# Shaping a helical minibinder against a NarL/FixJ family response regulator

The target, a DNA-binding NarL/FixJ family response regulator from Actinomycetes: MNRPRYVVGTGADATTVLRRLAREGWRTRESFALPEAAWDVSDARLVLFGRIIDVETVRLAVLAAARGAGVVAVIECESDLGRALLADLSRVGPVVRGVEDGTSDALPLSEEQCQLLERLANGETIAAAAAAEYLSLRTANRRIAQARDALGVTTTREAVLAYIRRRRR

The starting binder, a 68-residue miniprotein: QMSAKSKAQVKFLKKAKKELIKEFAKAKKDGDKERARNLKRILEIVFRFLADYGEGFDEYADFLAKNQ

The site on the target has a hydrophobic middle, formed by helical residues L60, V62, L63 and A66 and the loop residue W39. Charged groups border it, including E56, R59, D88 and R91.

The binder meets it with two helices. From helix 1, F12, A16 and L20 rest against target W39, L13 against L63, and K5 against E56. From helix 2, I42, I45 and F49 cover the hydrophobic middle, while E44, R48 and D52 form salt bridges with target R91, D88 and R59, respectively.

All structures and binding changes here are computed predictions, not experimental observations. Each mutant is built on the best design so far, called the parent, and substitutions always refer to the binder.

## The hydrophobic middle and target W39

After R41M/F49A, the binder is predicted to hold the target far more loosely than the parent does. In the parent, F49 lies across target R59, V62 and L63, and R41 hydrogen-bonds to the backbone of target R91. The mutant cannot be placed reliably. Losing a central aromatic ring is a plausible cause, but the two substitutions are not separated here.

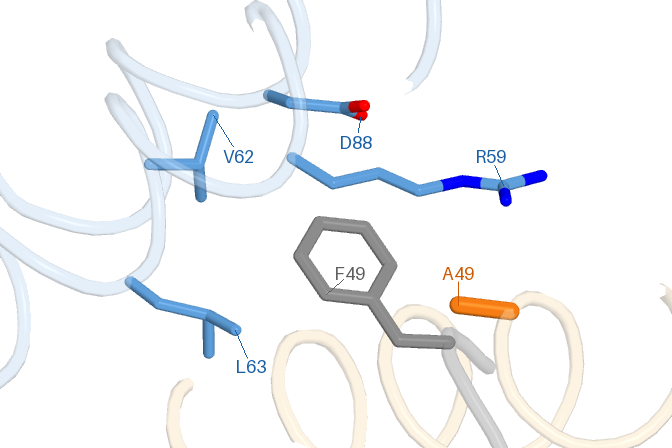
F49A, with the old side chain in gray, the new one in orange, and target R59, V62, L63 and D88 in blue. Each close-up shows one of several predicted models, with close polar atoms joined by dashes; a bond that most other predictions lack is treated as absent in the text.

The binder carrying A16I underperforms the parent in predicted binding. Isoleucine touches target W39 as alanine does, but binder F12 loses target W39 and R67, and binder F49 loses target L63. The bulky, β-branched side chain probably nudges its neighbors out of place, and alanine stays.

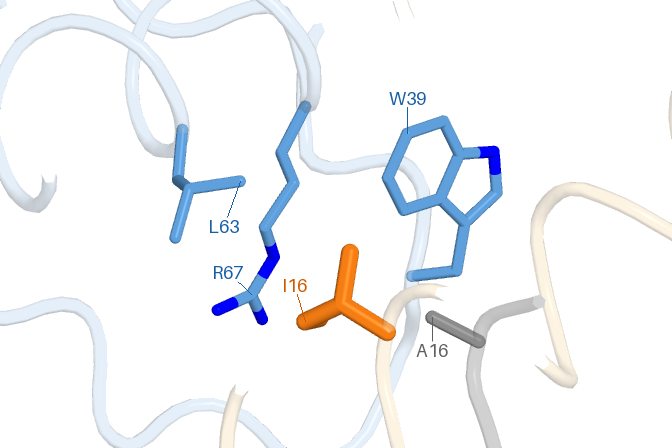
A16I beside target W39, L63 and R67.

The F12K mutant, set against the parent, is a weaker binder in the model. Phenylalanine leans on target W39 and R67, whereas lysine finds no lasting partner. Binder I42 also leaves W39, although I45 gains target R91. A flexible cation seems a poor substitute for a ring between a tryptophan and an arginine.

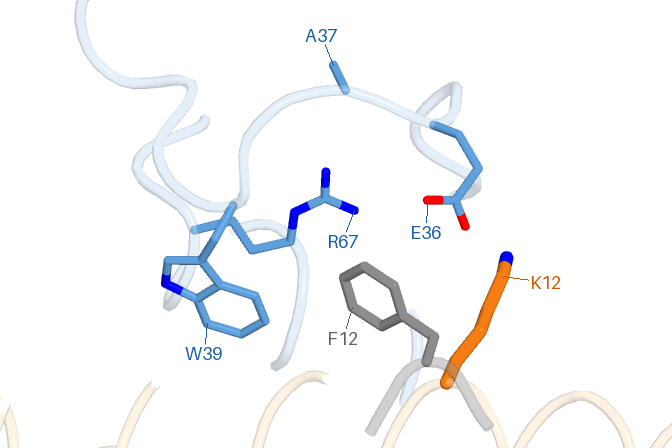
F12K with target E36, A37, W39 and R67.

With K5E/V46I in place, the binder is expected to match the parent. Position 5 gives up its contact with target E56, as one might expect of two acids. Meanwhile, I46 turns a glancing touch on target W39 into proper packing, and binder Q9 reaches target L63. Gains and losses may cancel, and neither substitution is kept.

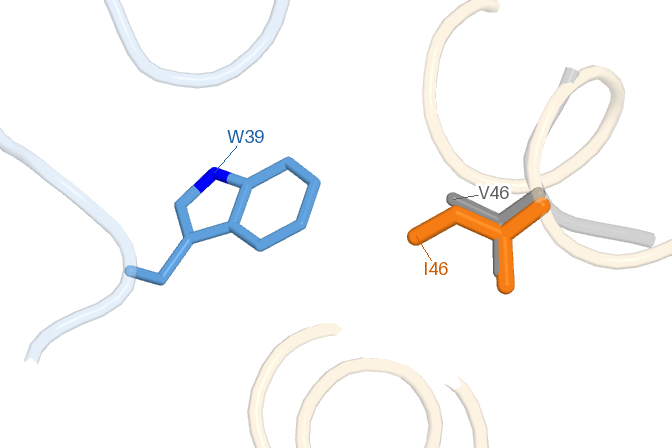
V46I next to target W39.

After K5R/E44W/I45K/Y53E, the modelled grip is far looser than the parent's, and no dependable complex emerges. The substitutions remove the acid paired with target R91, put a charge where I45 meets target V62, and take away the ring lying against target R59. Burying lysine against valine is likely costly, though no single change can be blamed.

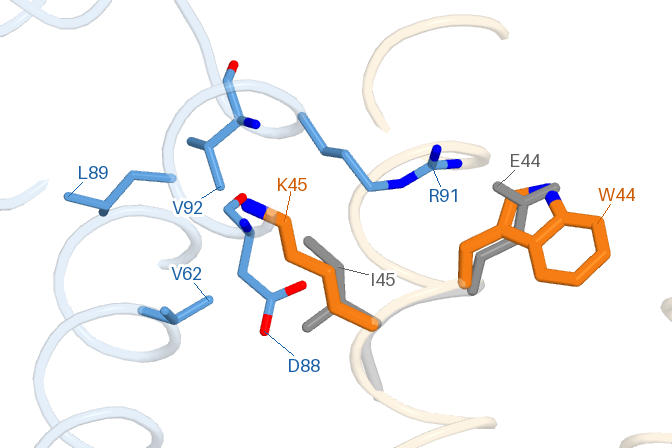
E44W and I45K laid onto the parent's pose, near target V62, D88, L89, R91 and V92.

Carrying L20T, the binder falls short of the parent in computed binding. The shorter, more polar threonine only grazes target W39, and binder F12 and I42 lose that ring too. New contacts elsewhere, including a salt bridge from binder K5 to target D54, apparently do not make up for leucine's hydrophobic reach.

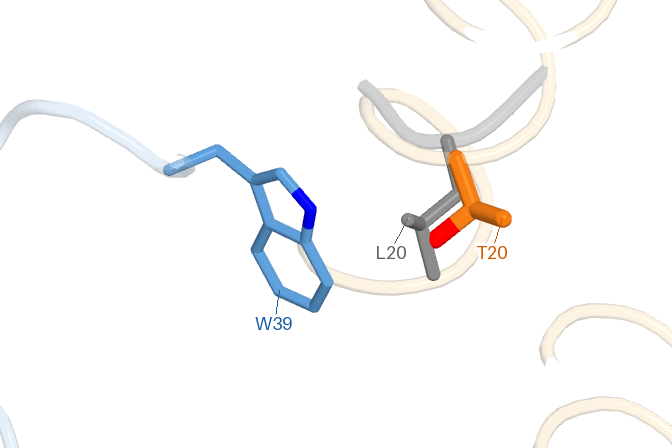
L20T and target W39, with the parent laid onto the new pose.

## Helix 2 against target R91, D88 and R59

The R41D mutant is a stronger predicted binder than the parent, which until now has been the starting design. Arginine reaches the backbone of target R91 but brings one positive charge near another. Aspartate instead lies against R91 and forms a salt bridge with it. Charge complementarity is the likely reason for the gain, and this mutant becomes the parent.

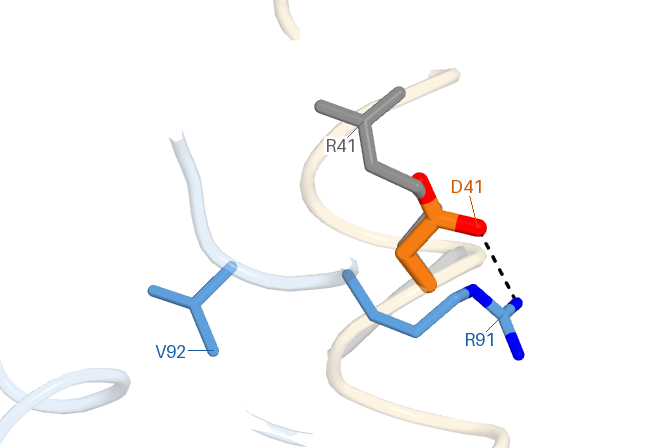
R41D facing target R91 and V92.

With Q9A/L13F/D41S/F49Y in place, the binder is predicted to underperform the parent. A9 has no stable contact, F13 adds target R59, and S41 offers target R91 a hydrogen bond in place of the salt bridge. Y49 hydrogen-bonds to target D88 but leaves L63. The binder shifts, gaining contacts along helix 1 while F12 and I42 come off target W39. New hydrogen bonds alone evidently do not guarantee improvement.

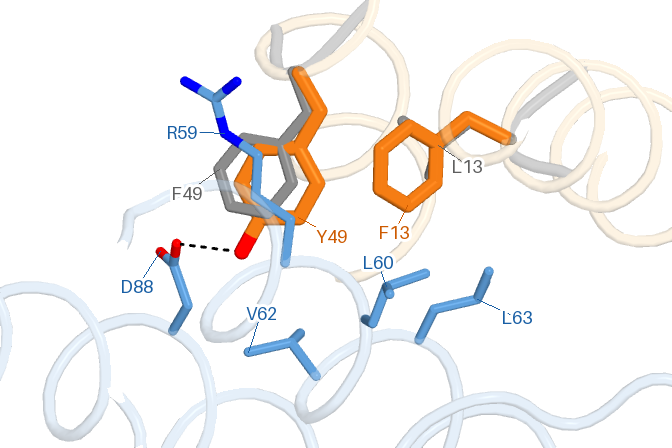
F49Y and L13F among target R59, L60, V62, L63 and D88, with the parent laid onto the new pose.

After L13P/F49M, the binder is expected to hold on far more loosely than the parent, and its placement becomes uncertain. Both original residues contact target L63. Proline lacks the backbone NH used in helical hydrogen bonding and may distort helix 1 here, while methionine lacks the flat face of phenylalanine. Either or both could be responsible.

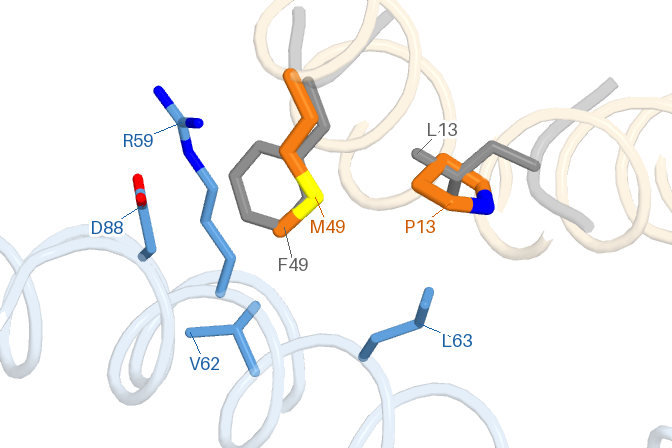
F49M and L13P with target R59, V62, L63 and D88.

The binder carrying F49W/D52E outperforms the parent in modelled binding. Tryptophan keeps the packing against target R59, V62 and L63, and its indole NH allows a hydrogen bond to target D88. Compare the earlier tyrosine mutant, which gains that bond but loses L63. E52 preserves the salt bridge to target R59 with a longer side chain.

The binder also shifts, so that K5 pairs with target E56, and Q9 touches E56 and hydrogen-bonds to R59. Binder F12 loses target W39 and R67, and L13 loses L63, so those contacts appear dispensable in this arrangement. Both substitutions go forward and share the credit.

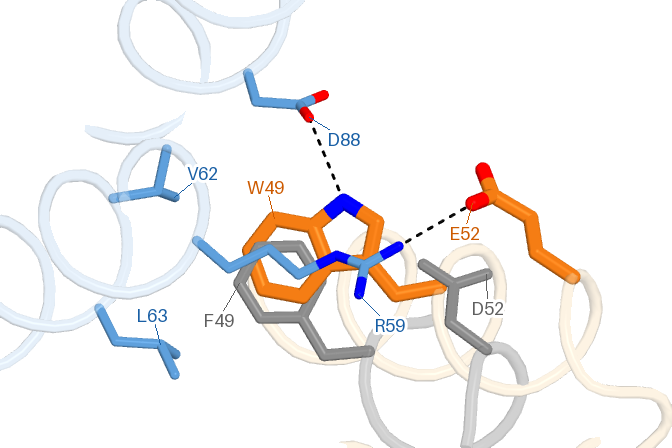
F49W and D52E with target R59, V62, L63 and D88.

## The charged border and target E56

The E19S/D41L/E44R/E52T mutant, set against this new parent, is computed to be a roughly equivalent binder. S19 still touches target W39, but the salt bridges from positions 41 and 44 to target R91 vanish, as does the one from position 52 to target R59. Binder Q9 also loses its hydrogen bond. The contacts do not explain why this costs so little, and they caution against calling any of these bridges essential. The parent stays.

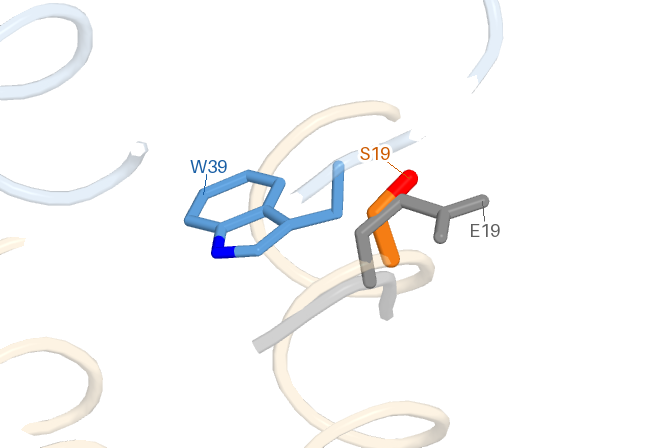
E19S beside target W39.

With Q9E in place, the binder about matches the parent in predicted affinity. The hydrogen bond to target R59 becomes a salt bridge, but the new carboxylate also sits close to target E56. Attraction and repulsion probably offset each other, and glutamine is retained.

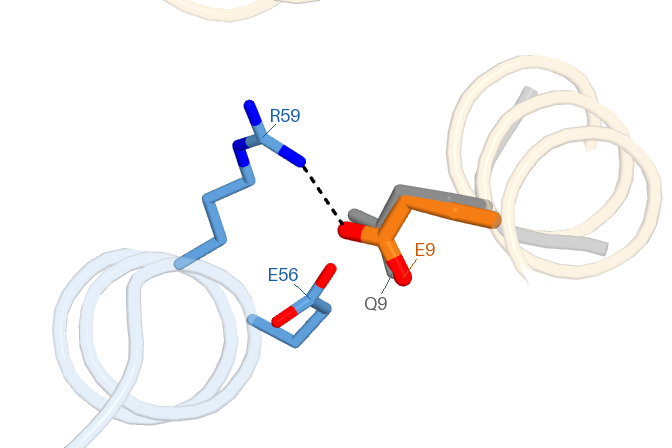
Q9E with target E56 and R59.

After Q9R/D41H, the predicted hold is far looser than the parent's. R9 pairs with target E56 and gives up the hydrogen bond to R59. Binder K5 loses its own bridge to E56, and binder Y53 comes off R59. H41 still touches target R91, without a salt bridge. Since an earlier mutant tolerates losing that bridge, disruption around position 9 may contribute, but the pair does not isolate it.

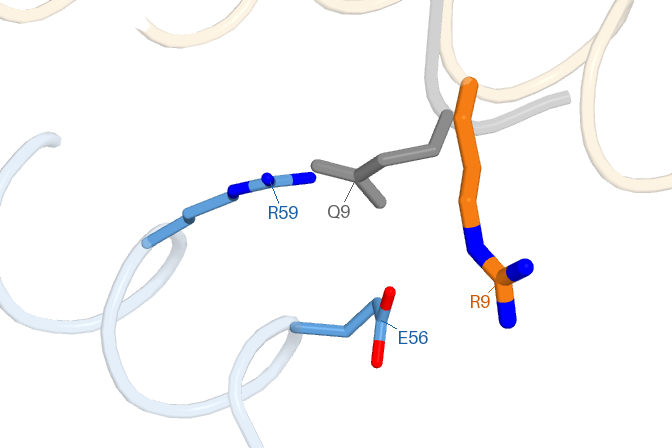
Q9R with target E56 and R59.

## Helix 1 and the periphery

Carrying K5R/A16P/N38H/K40I, the binder surpasses the parent in computed binding. R5 maintains the salt bridge to target E56. Where A16 now touches only target L63, P16 reaches both L63 and W39. H38 makes a new contact with target V92, while position 40 remains without a steady partner.

Proline is usually risky in a helix, yet its compact ring may fit where isoleucine, in an earlier parent, fares poorly. The gain belongs to the group, however, and all four substitutions enter the parent.

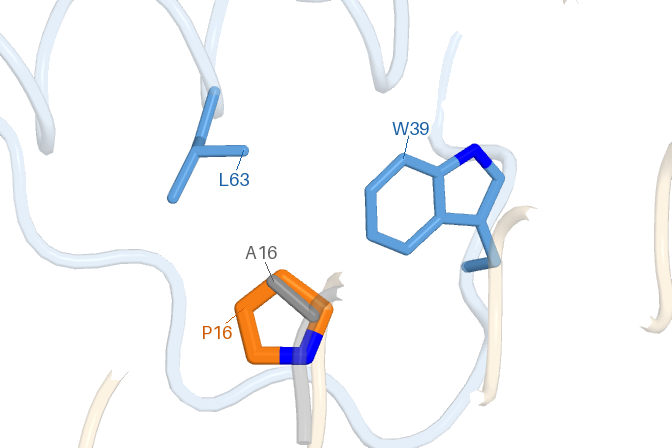
A16P with target W39 and L63.

The R5L/E19I/L20F/V46K mutant is predicted to be a far weaker binder than the parent, with no trustworthy bound structure. Leucine cannot keep the salt bridge to target E56, two side chains against target W39 change shape, and a lysine arrives near hydrophobic target L63. Crowding and buried charge are reasonable suspects, but neither is established.

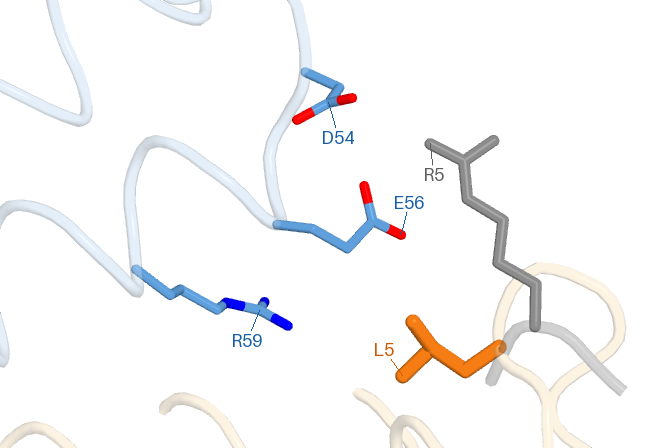
R5L laid onto the parent's pose, near target D54, E56 and R59.

With R37D in place, the binder is level with the parent in modelled binding. Arginine has no regular partner here, and aspartate only brushes target R142. The same exchange helps at position 41, where a salt bridge forms; here the opposite charges probably meet too fleetingly to matter. It is not kept.

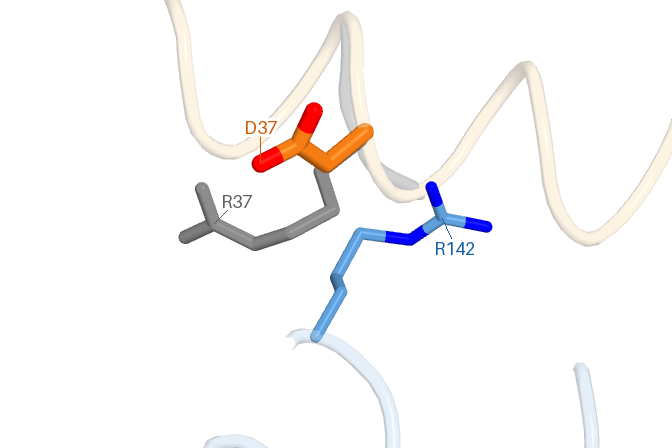
R37D and target R142, with the parent laid onto the new pose.

After L64K, the binder is expected to hold on about as tightly as the parent does. Position 64 lies on helix 3, and neither side chain engages the target. Binder P16 loses its contact with target W39 at no clear cost, and the parent is unchanged.

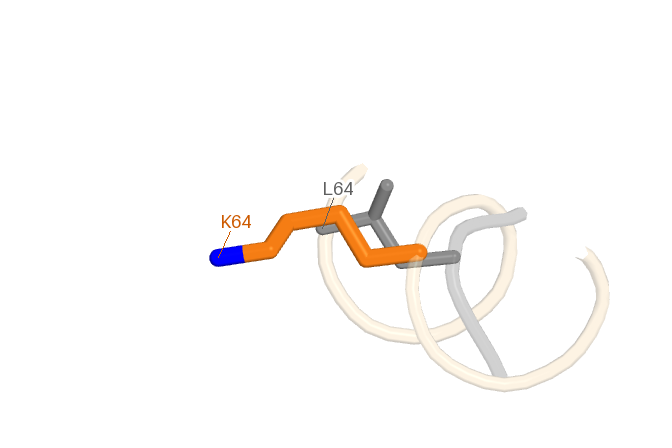
L64K, with no target residue close enough to be drawn.

## The whole interface

The best design carries K5R/A16P/N38H/K40I/R41D/F49W/D52E. It is predicted to bind far better than the starting design, and its interface is modelled with confidence.

Its sequence: QMSARSKAQVKFLKKPKKELIKEFAKAKKDGDKERARHLIDILEIVFRWLAEYGEGFDEYADFLAKNQ

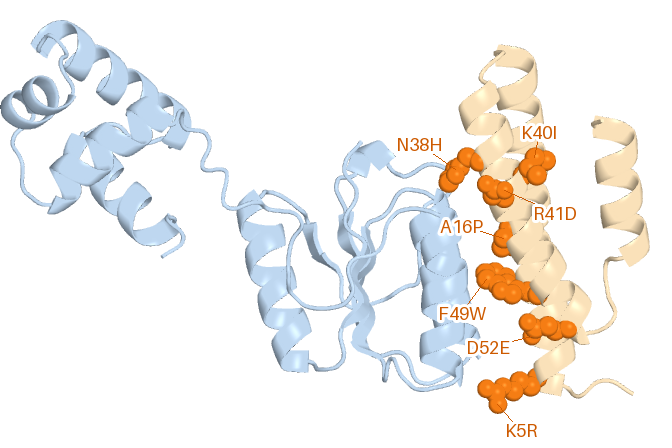
The final complex, with the target in pale blue, the binder in pale orange, and side chains that differ from the start as orange spheres.

At the center, the predictions favor a large aromatic at binder position 49, best of those tried a tryptophan that covers target R59, V62 and L63 while hydrogen-bonding to D88. Nonpolar binder residues surround it: F12 on target L60 and L63, a compact residue at 16 and leucine at 20 against W39, I42 on A66, and I45 against D88 and R91.

At the border, they favor complementary polar groups: acids at binder 41 and 44 for target R91, an acid at 52 for R59, arginine at 48 for D88, and a base at 5 for E56. Only the acid at 41 is shown to help on its own, and several of these pairs can be lost in some combinations. Neutral Q9 suits the space between target E56 and R59, while binder Y53 and H38 add contacts with target R59 and V92.

The predictions disfavor lysine at 12, isoleucine at 16 and threonine at 20. On the less direct evidence of combined substitutions, they also argue against removing the ring at 49, or placing proline at 13, arginine at 9, or lysine at 45 or 46. Charges introduced at the outlying positions 37 and 64 bring no predicted benefit.